# Nanobody design against a Bacillales riboflavin biosynthesis protein

Target sequence (possibly one domain of the protein): MLVKYKSAFKKIAMGLLSYMPDLKDIKTLTETIHRYEEDEKSKLYLWKKDDDFVGVIGFTEQADGTRLLEHVCVNPSFRSEGIGVKMVCTLEDRLDAKFIGNESTEPFLNNCQSHRTNLET

Starting nanobody: QVQLQESGGGLVQAGGSLRLSCAASGSILGFAFMGWYRQAPGKQRELVAVIVAPLIEYADSVKGRFTISRDNAKNTVYLQMDSLRPEDTAVYYCNAVQFSREPGDYWGQGTQVTVSS

In silico complex, binder last:
């Protein structure tokens, strides 16, 4: 279940985002979260399973109206459950929009499209 | 419920060493954040060292002298403190945040470190 980021979740979001390869130090993590807090075009969500947050997903709406999916991370203990793909598909459905990806998020987008195609057959 | 048990504090001469330990027990999914803070008399609590997944950060005042490490099998975080100085005198607190929605912040009771000149 997607939950919108709040500042109360900052340390949890740091722990989840620390698995992103481009977030190489705690200063960069902190600056990235600060951008999600301050920039109205950047949105961060966490994925709740039962009472625990096990994933994080973030995007930025660009000047041309496209939505760049910047961050998708799942707690390593939960990665066999397809949570990354679920987050992408659920968020696209909630927003009635499609994301464009980057090097690290593109695989989740591709797998989300495959899941949608399989369900339609 | 997570519980934190600190150990290893005490009195030491300047230039000496101490090793602090903080063992976490209870229902655990894993920790988003584990670290050490300290509070000297009349000062605000300050970050000393922290682990966030593979990332480690130290306060500038302790870099090169303190080393934080983690034993995942024991759910324990350590603070090795070398070349201790009188200004390191403080109560040292273990902090952990697990991947729980509420409230997520757990603190140990604190352990006194006193460095005599």

The site centers on a helical stretch of the target carrying K11, I12, M14, G15, L16, S18 and Y19. Target residues L23 to I26 lie on one flank, and K48, D51, D52 and F53 on the other. In the starting nanobody, CDR1 touches the helix, CDR2 reaches toward I26, and CDR3 runs from the helix to D51 and F53.

All structures and outcomes here are computed predictions, untested by experiment. Numbering is sequential along each chain, with no antibody scheme applied. Substitutions are always in the binder, and each mutant is compared with the parent sequence, meaning the best design up to that point.

## The CDR loops around the target helix

E57D/F99W is predicted to improve affinity for the target. The shorter acid at 57 still rests on target I26. W99 keeps the phenylalanine's contacts with target G15 and L16 and its backbone hydrogen bond to F53, and a broader ring may cover the surface beside the glycine better. Binder F33 and V50 gain packing, while R101 loses its salt bridge to target D51. Both substitutions are carried forward.

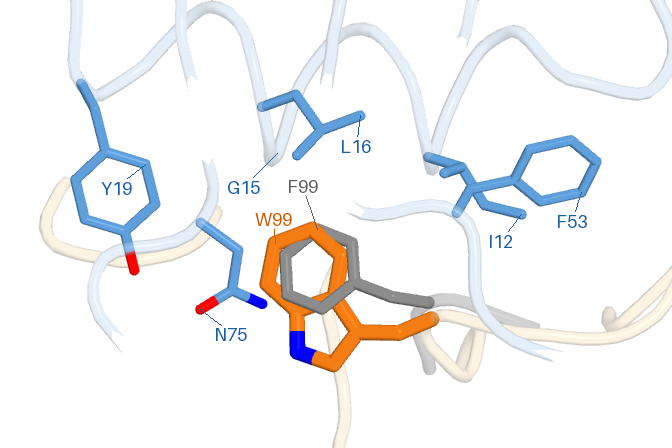
F99W near target G15, L16 and F53, with the old side chain in gray, the new one in orange and target residues in blue. Each close-up shows one of several predicted models, with close polar atoms joined by dashes; a bond that most other predictions lack is treated as absent in the text.

For A32D/V52A/P54E/D105Y, predicted binding deteriorates sharply. The mutant has no reliable placement, so only the old contacts offer clues. It shrinks a valine lying against target M14 and I26, removes a salt bridge to target K11, and adds two acids beside the helix. Any of these could be responsible.

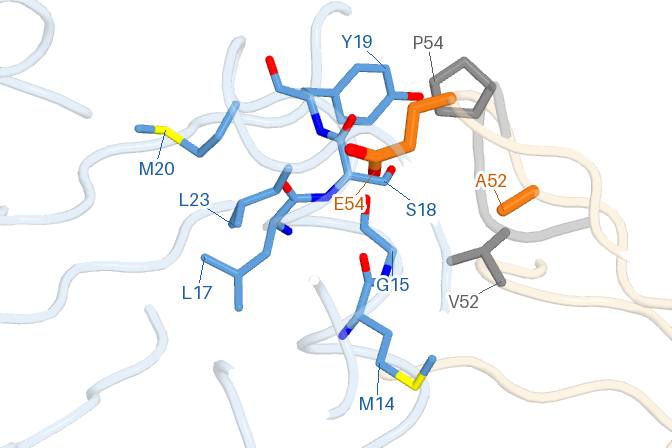
V52A and P54E near target M14, S18 and Y19, with the mutant laid onto the earlier design's pose.

F33L/R101V yields a binder expected to grip far less firmly than the parent sequence. Again, the complex cannot be modelled with confidence. R101 only grazes target D51 in the parent, whereas F33 lies against target K11 and M14, making the lost aromatic ring a plausible cause.

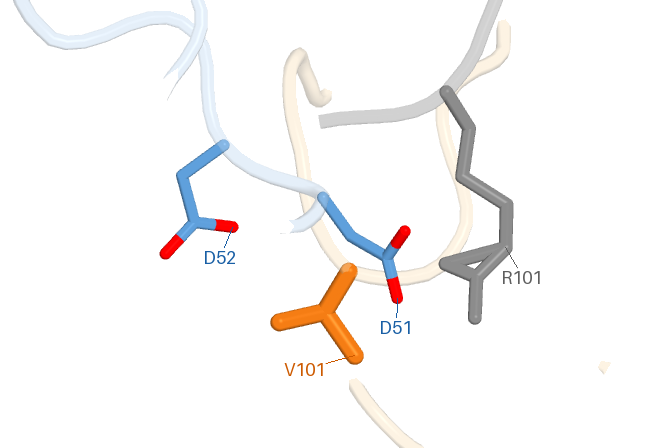
R101V near target D51 and D52, with the mutant laid onto the earlier design's pose.

F33W/R101S appears favorable to binding in the prediction. W33 offers a larger ring to the same target residues, K11 and M14. Where the arginine hardly made contact, S101 sits against target K48 and F53 and hydrogen bonds to the D51 backbone through both its own backbone and its hydroxyl. A small polar residue probably lets the loop settle closer. This becomes the parent sequence.

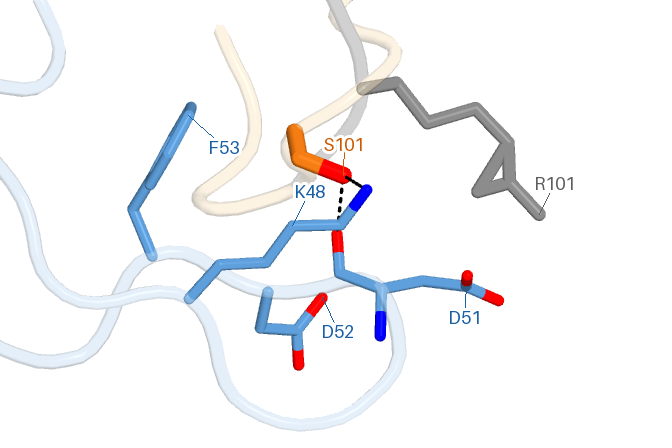
R101S beside target K48, D51, D52 and F53.

## CDR2 and the CDR3 tip

A53M/D57H/E102D/D105S greatly weakens predicted affinity. M53 touches target Y19 but loses the alanine's contact with G15. H57 lacks the aspartate's hydrogen bond to the target I26 backbone, and S105 gives up the salt bridge to target K11. Position 102 contributes little in either form. The loss may be the sum of several weakened contacts.

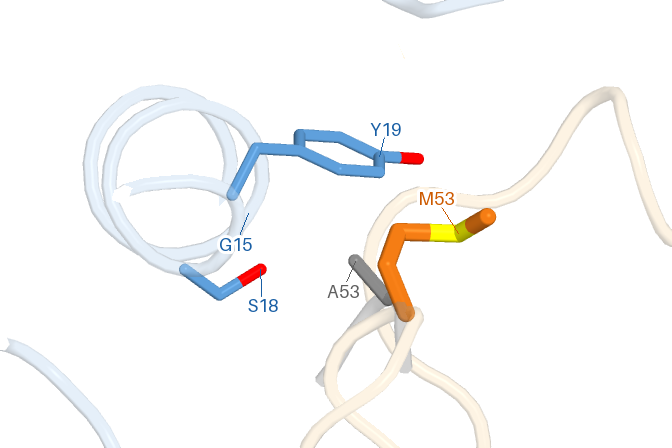
A53M near target G15, S18 and Y19.

With L55F/S101L, modelled binding falls off steeply. F55 adds target I26 to the leucine's contacts, but binder V52 comes away from target M14 and I26, suggesting that the ring displaces CDR2. L101 packs against target F9 and F53 and forfeits both hydrogen bonds to D51. The new hydrophobic contacts apparently do not compensate.

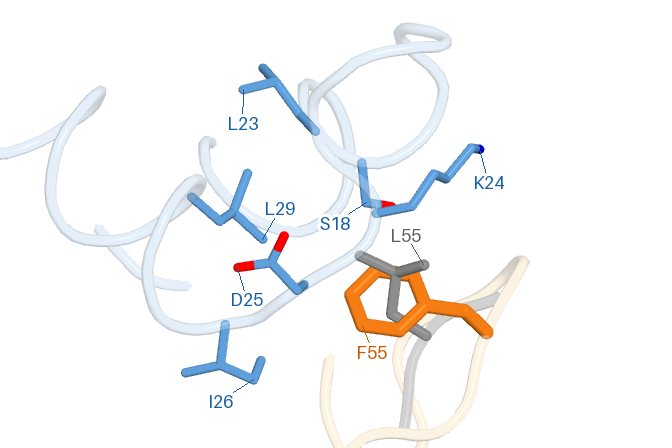
L55F among target S18, K24, D25 and I26.

A53V/P54R/P103A gives a binder predicted to hold the target more firmly. V53 keeps both target G15 and Y19, and its compact branched side chain may fill that space better than alanine. R54 gives up the proline's packing on target S18 and Y19, and position 103 has no consistent contact before or after. Binder W99 gains target I12, although D57 loses its hydrogen bond and V50 leaves target I26. All three substitutions are kept.

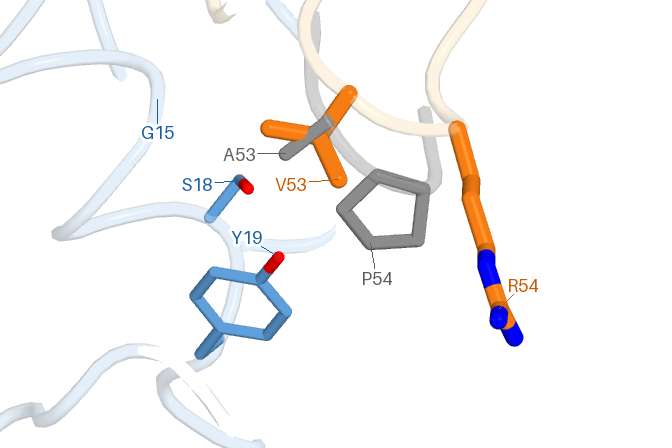
A53V and P54R near target G15, S18 and Y19.

W99S/S101D looks strongly unfavorable to predicted binding. No dependable pose emerges. Serine cannot replace a ring spanning target I12, G15 and L16, and an aspartate at 101 would bring negative charge close to target D51 and D52. Both are plausible liabilities.

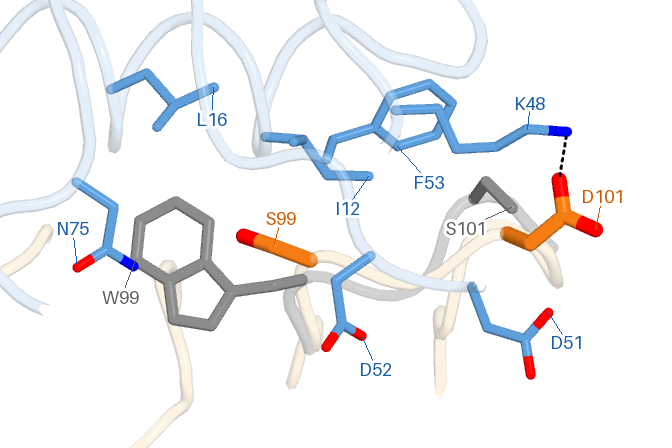
W99S and S101D with target I12, L16, D51, D52 and F53.

L55Y/D105E is predicted to weaken affinity considerably. Y55 makes a new hydrogen bond to the target L23 backbone but loses the leucine's packing on D25 and I26. E105 preserves the salt bridge to target K11. The contacts therefore point toward position 55, although the longer acid may carry a cost of its own.

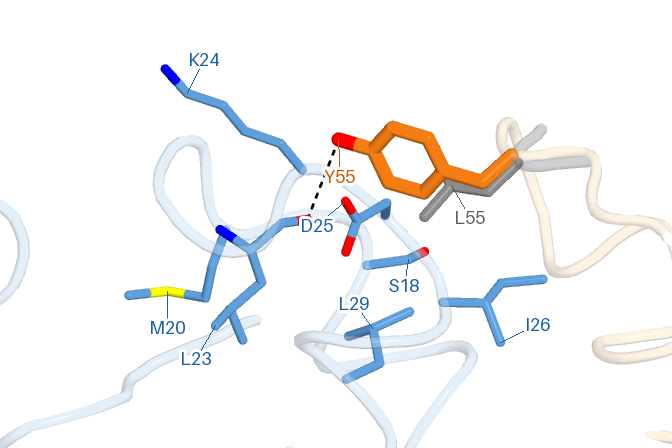
L55Y near target S18, L23, K24, D25 and I26.

## Contacts around target K11, I12 and D52

The computed result for N95G/S101K is that binding deteriorates. Glycine removes the hydrogen bond to target K11, and binder framework residue Y37 loses its own bond to that lysine. K101 moves to target A8 and F9, abandoning D51, though binder S100 picks up a bond to the D51 backbone. Two polar anchors seem to be disturbed at once.

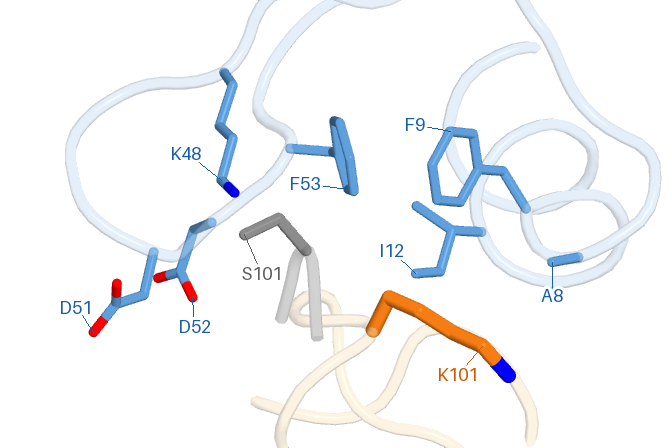
S101K with target A8, F9, K48, D51 and F53.

L29A/F31L/A32P/G104T produces a binder expected to grip more firmly than the parent sequence. P32 packs against target I12, which the alanine only brushed, and binder W99 gains target D52. The new residues at 29, 31 and 104 make no lasting contact. Proline may also stiffen CDR1, but its share of the gain cannot be separated. All four enter the parent sequence.

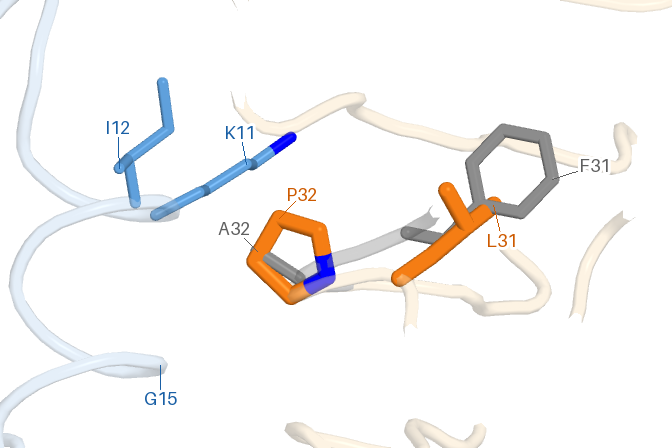
A32P and F31L near target K11, I12 and G15.

R54I/W99K comes out as very unfavorable to modelled binding. Position 54 has little contact either way. K99 retains the backbone bond to target F53 and forms a salt bridge with D52, but loses the packing on I12, G15 and L16. An exposed charge pair is probably a poor exchange for covering that nonpolar patch.

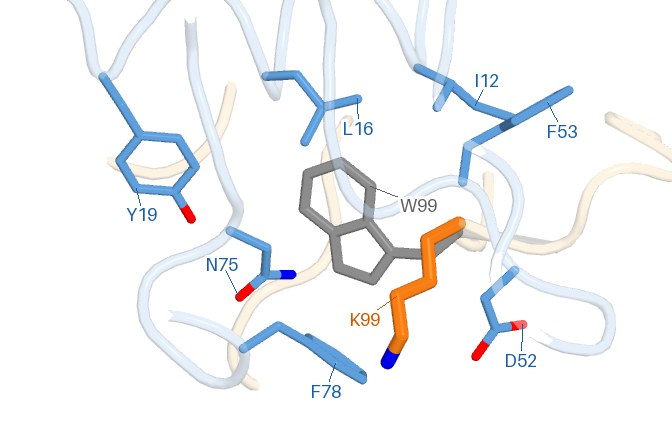
W99K with target I12, L16, D52 and F53.

Q98T/S100R improves predicted affinity. The contacts do not explain this: position 98 still only skims target I12, and position 100 only skims I12, D51 and D52. Arginine may benefit from the nearby acids, and threonine may suit an extended backbone. Both are carried forward.

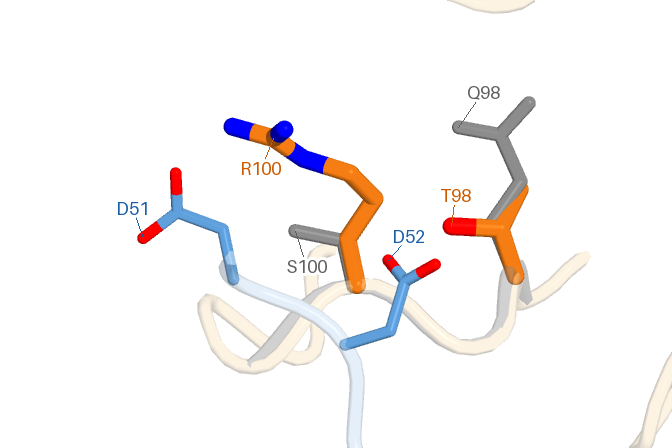
S100R and Q98T near target D51 and D52.

## The target M14 and I26 patch

For W33Y/V52S, predicted binding drops heavily. Y33 still meets target K11 and M14, but the polar S52 loses the valine's packing on M14 and I26. Binder P32, V53 and W99 also lose helix contacts, while L47, V50 and R54 gain contacts elsewhere. This suggests that the nanobody shifts when its nonpolar support is reduced.

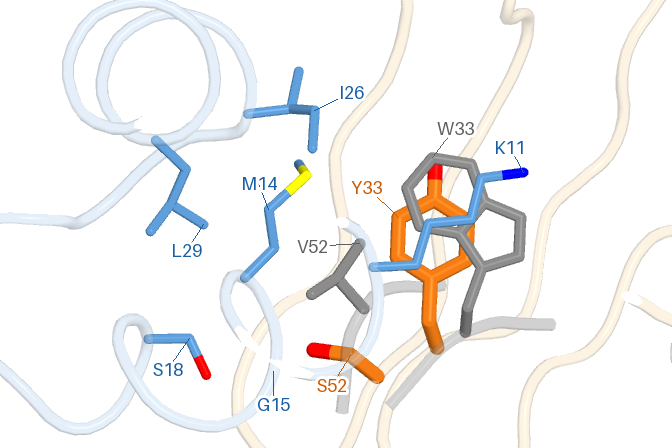
W33Y and V52S near target K11, M14, S18 and I26.

L55E/D57K/V97I makes a binder predicted to grip less firmly. E55 keeps target K24 but loses D25 and I26, as might be expected of an acid placed beside an aspartate and a hydrophobic side chain. K57 still touches target I26, and I97 still touches K11 and I12, so the clearest change is at 55.

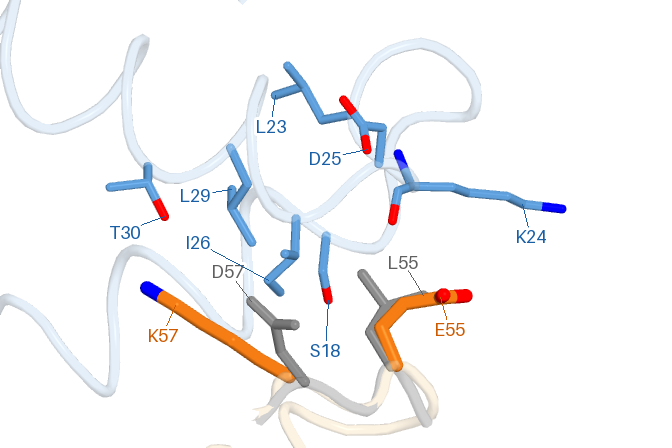
L55E and D57K near target K24, D25 and I26.

## CDR3 along target D51 to F53

L55Y/R100K/S101V seems unfavorable to binding in the model. Y55 trades target D25 for S18, and K100 gains a salt bridge to target D52. V101 packs broadly and keeps the backbone bond to target D51, but has no hydroxyl for the second bond. Here a longer set of contacts does not give a better design.

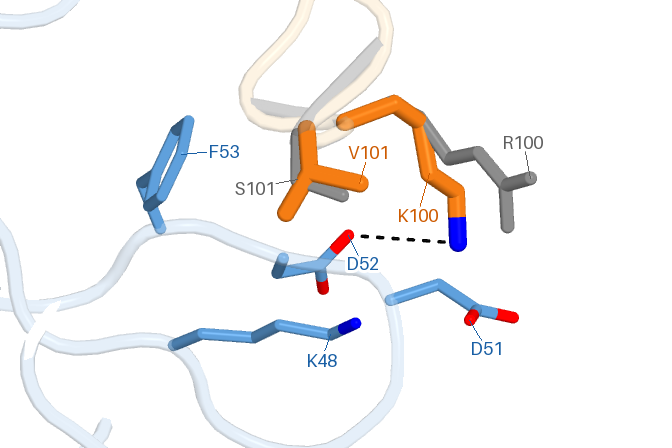
S101V and R100K beside target K48, D51, D52 and F53.

D57K/R100I is expected to weaken affinity severely. The contacts explain little, since K57 remains on target I26, I100 is as peripheral as the arginine, and only the contact of binder P32 with target I12 disappears. Removing positive charge near target D51 and D52 may matter, as may reversing the charge at 57.

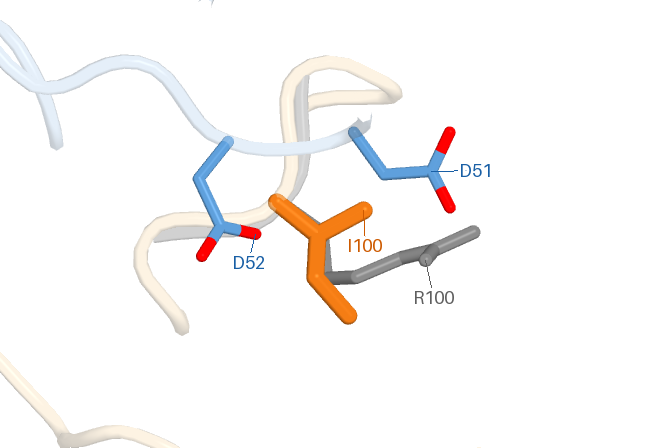
R100I near target D51 and D52.

With V97I/R100I, computed binding deteriorates greatly. I97 keeps target K11 but loses I12. Binder P32 also leaves I12, and Y37 loses its bond to K11, so the extra carbon may crowd this region. R100I, still making little contact, has now appeared in two large losses, though never alone.

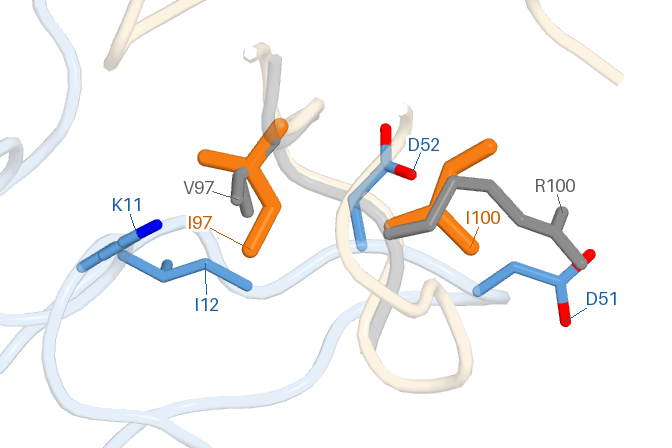
V97I and R100I with target K11, I12, D51 and D52.

D57S/V97I/R100K/S101Y yields a binder predicted to hold less firmly than the parent sequence. S57 stays on target I26, I97 again loses target I12, and K100 again pairs with target D52. Y101 keeps the backbone bond to target D51 but not the serine's side-chain bond. The salt bridge apparently does not offset the other changes.

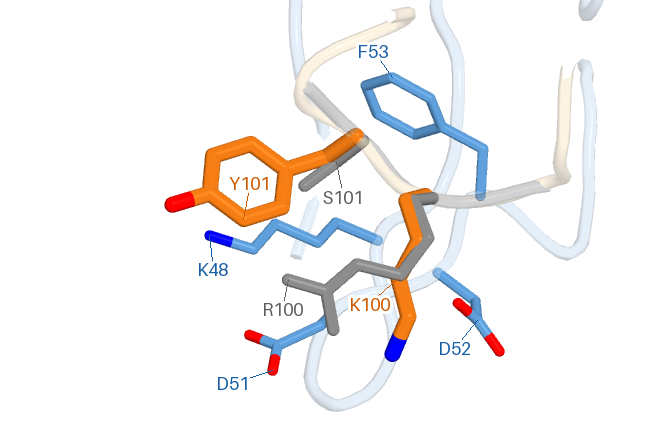
S101Y and R100K beside target K48, D51, D52 and F53.

## The resulting interface

The best design overall is the Q98T/S100R mutant, which includes every substitution carried forward before it. Its predicted binding is far better than that of the starting nanobody, and its interface is modelled with confidence.

Final nanobody: QVQLQESGGGLVQAGGSLRLSCAASGSIAGLPWMGWYRQAPGKQRELVAVIVVRLIDYADSVKGRFTISRDNAKNTVYLQMDSLRPEDTAVYYCNAVTWRSEATDYWGQGTQVTVSS

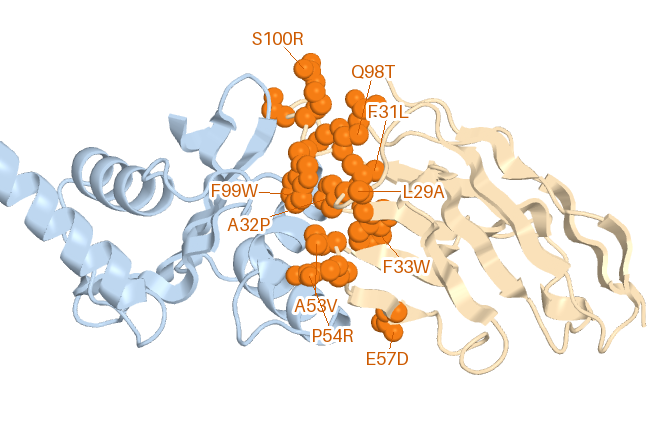
The whole final complex, with the target in pale blue, the binder in pale orange and side chains that differ from the start as orange spheres.

## What the target wants from a binder

Every mutant combines substitutions, so preferences at single positions are inferences. On the target helix, the predictions favor large aromatic rings with compact nonpolar residues around them. Binder W33 covers target K11 and M14, and W99 covers I12, G15 and L16. Binder P32 and V97 meet target I12, while V53 fits against G15 and Y19. On the flank, binder V52 and L55 pack on target I26, with D57 alongside.

The predictions also favor two polar anchors. Target K11 takes hydrogen bonds from binder Y37 and N95 and a salt bridge from D105. The target D51 to F53 backbone pairs with binder positions 99 and 101, where serine supplies an extra hydrogen bond. Arginine is the preferred residue at binder position 100, possibly for its charge.

The changes to avoid, according to these predictions, are smaller residues at binder positions 33, 52 and 99, aromatic or acidic residues at 55, isoleucine at 97 or 100, and larger or charged replacements for S101. A new salt bridge or hydrogen bond is not favored when it comes at the expense of existing packing.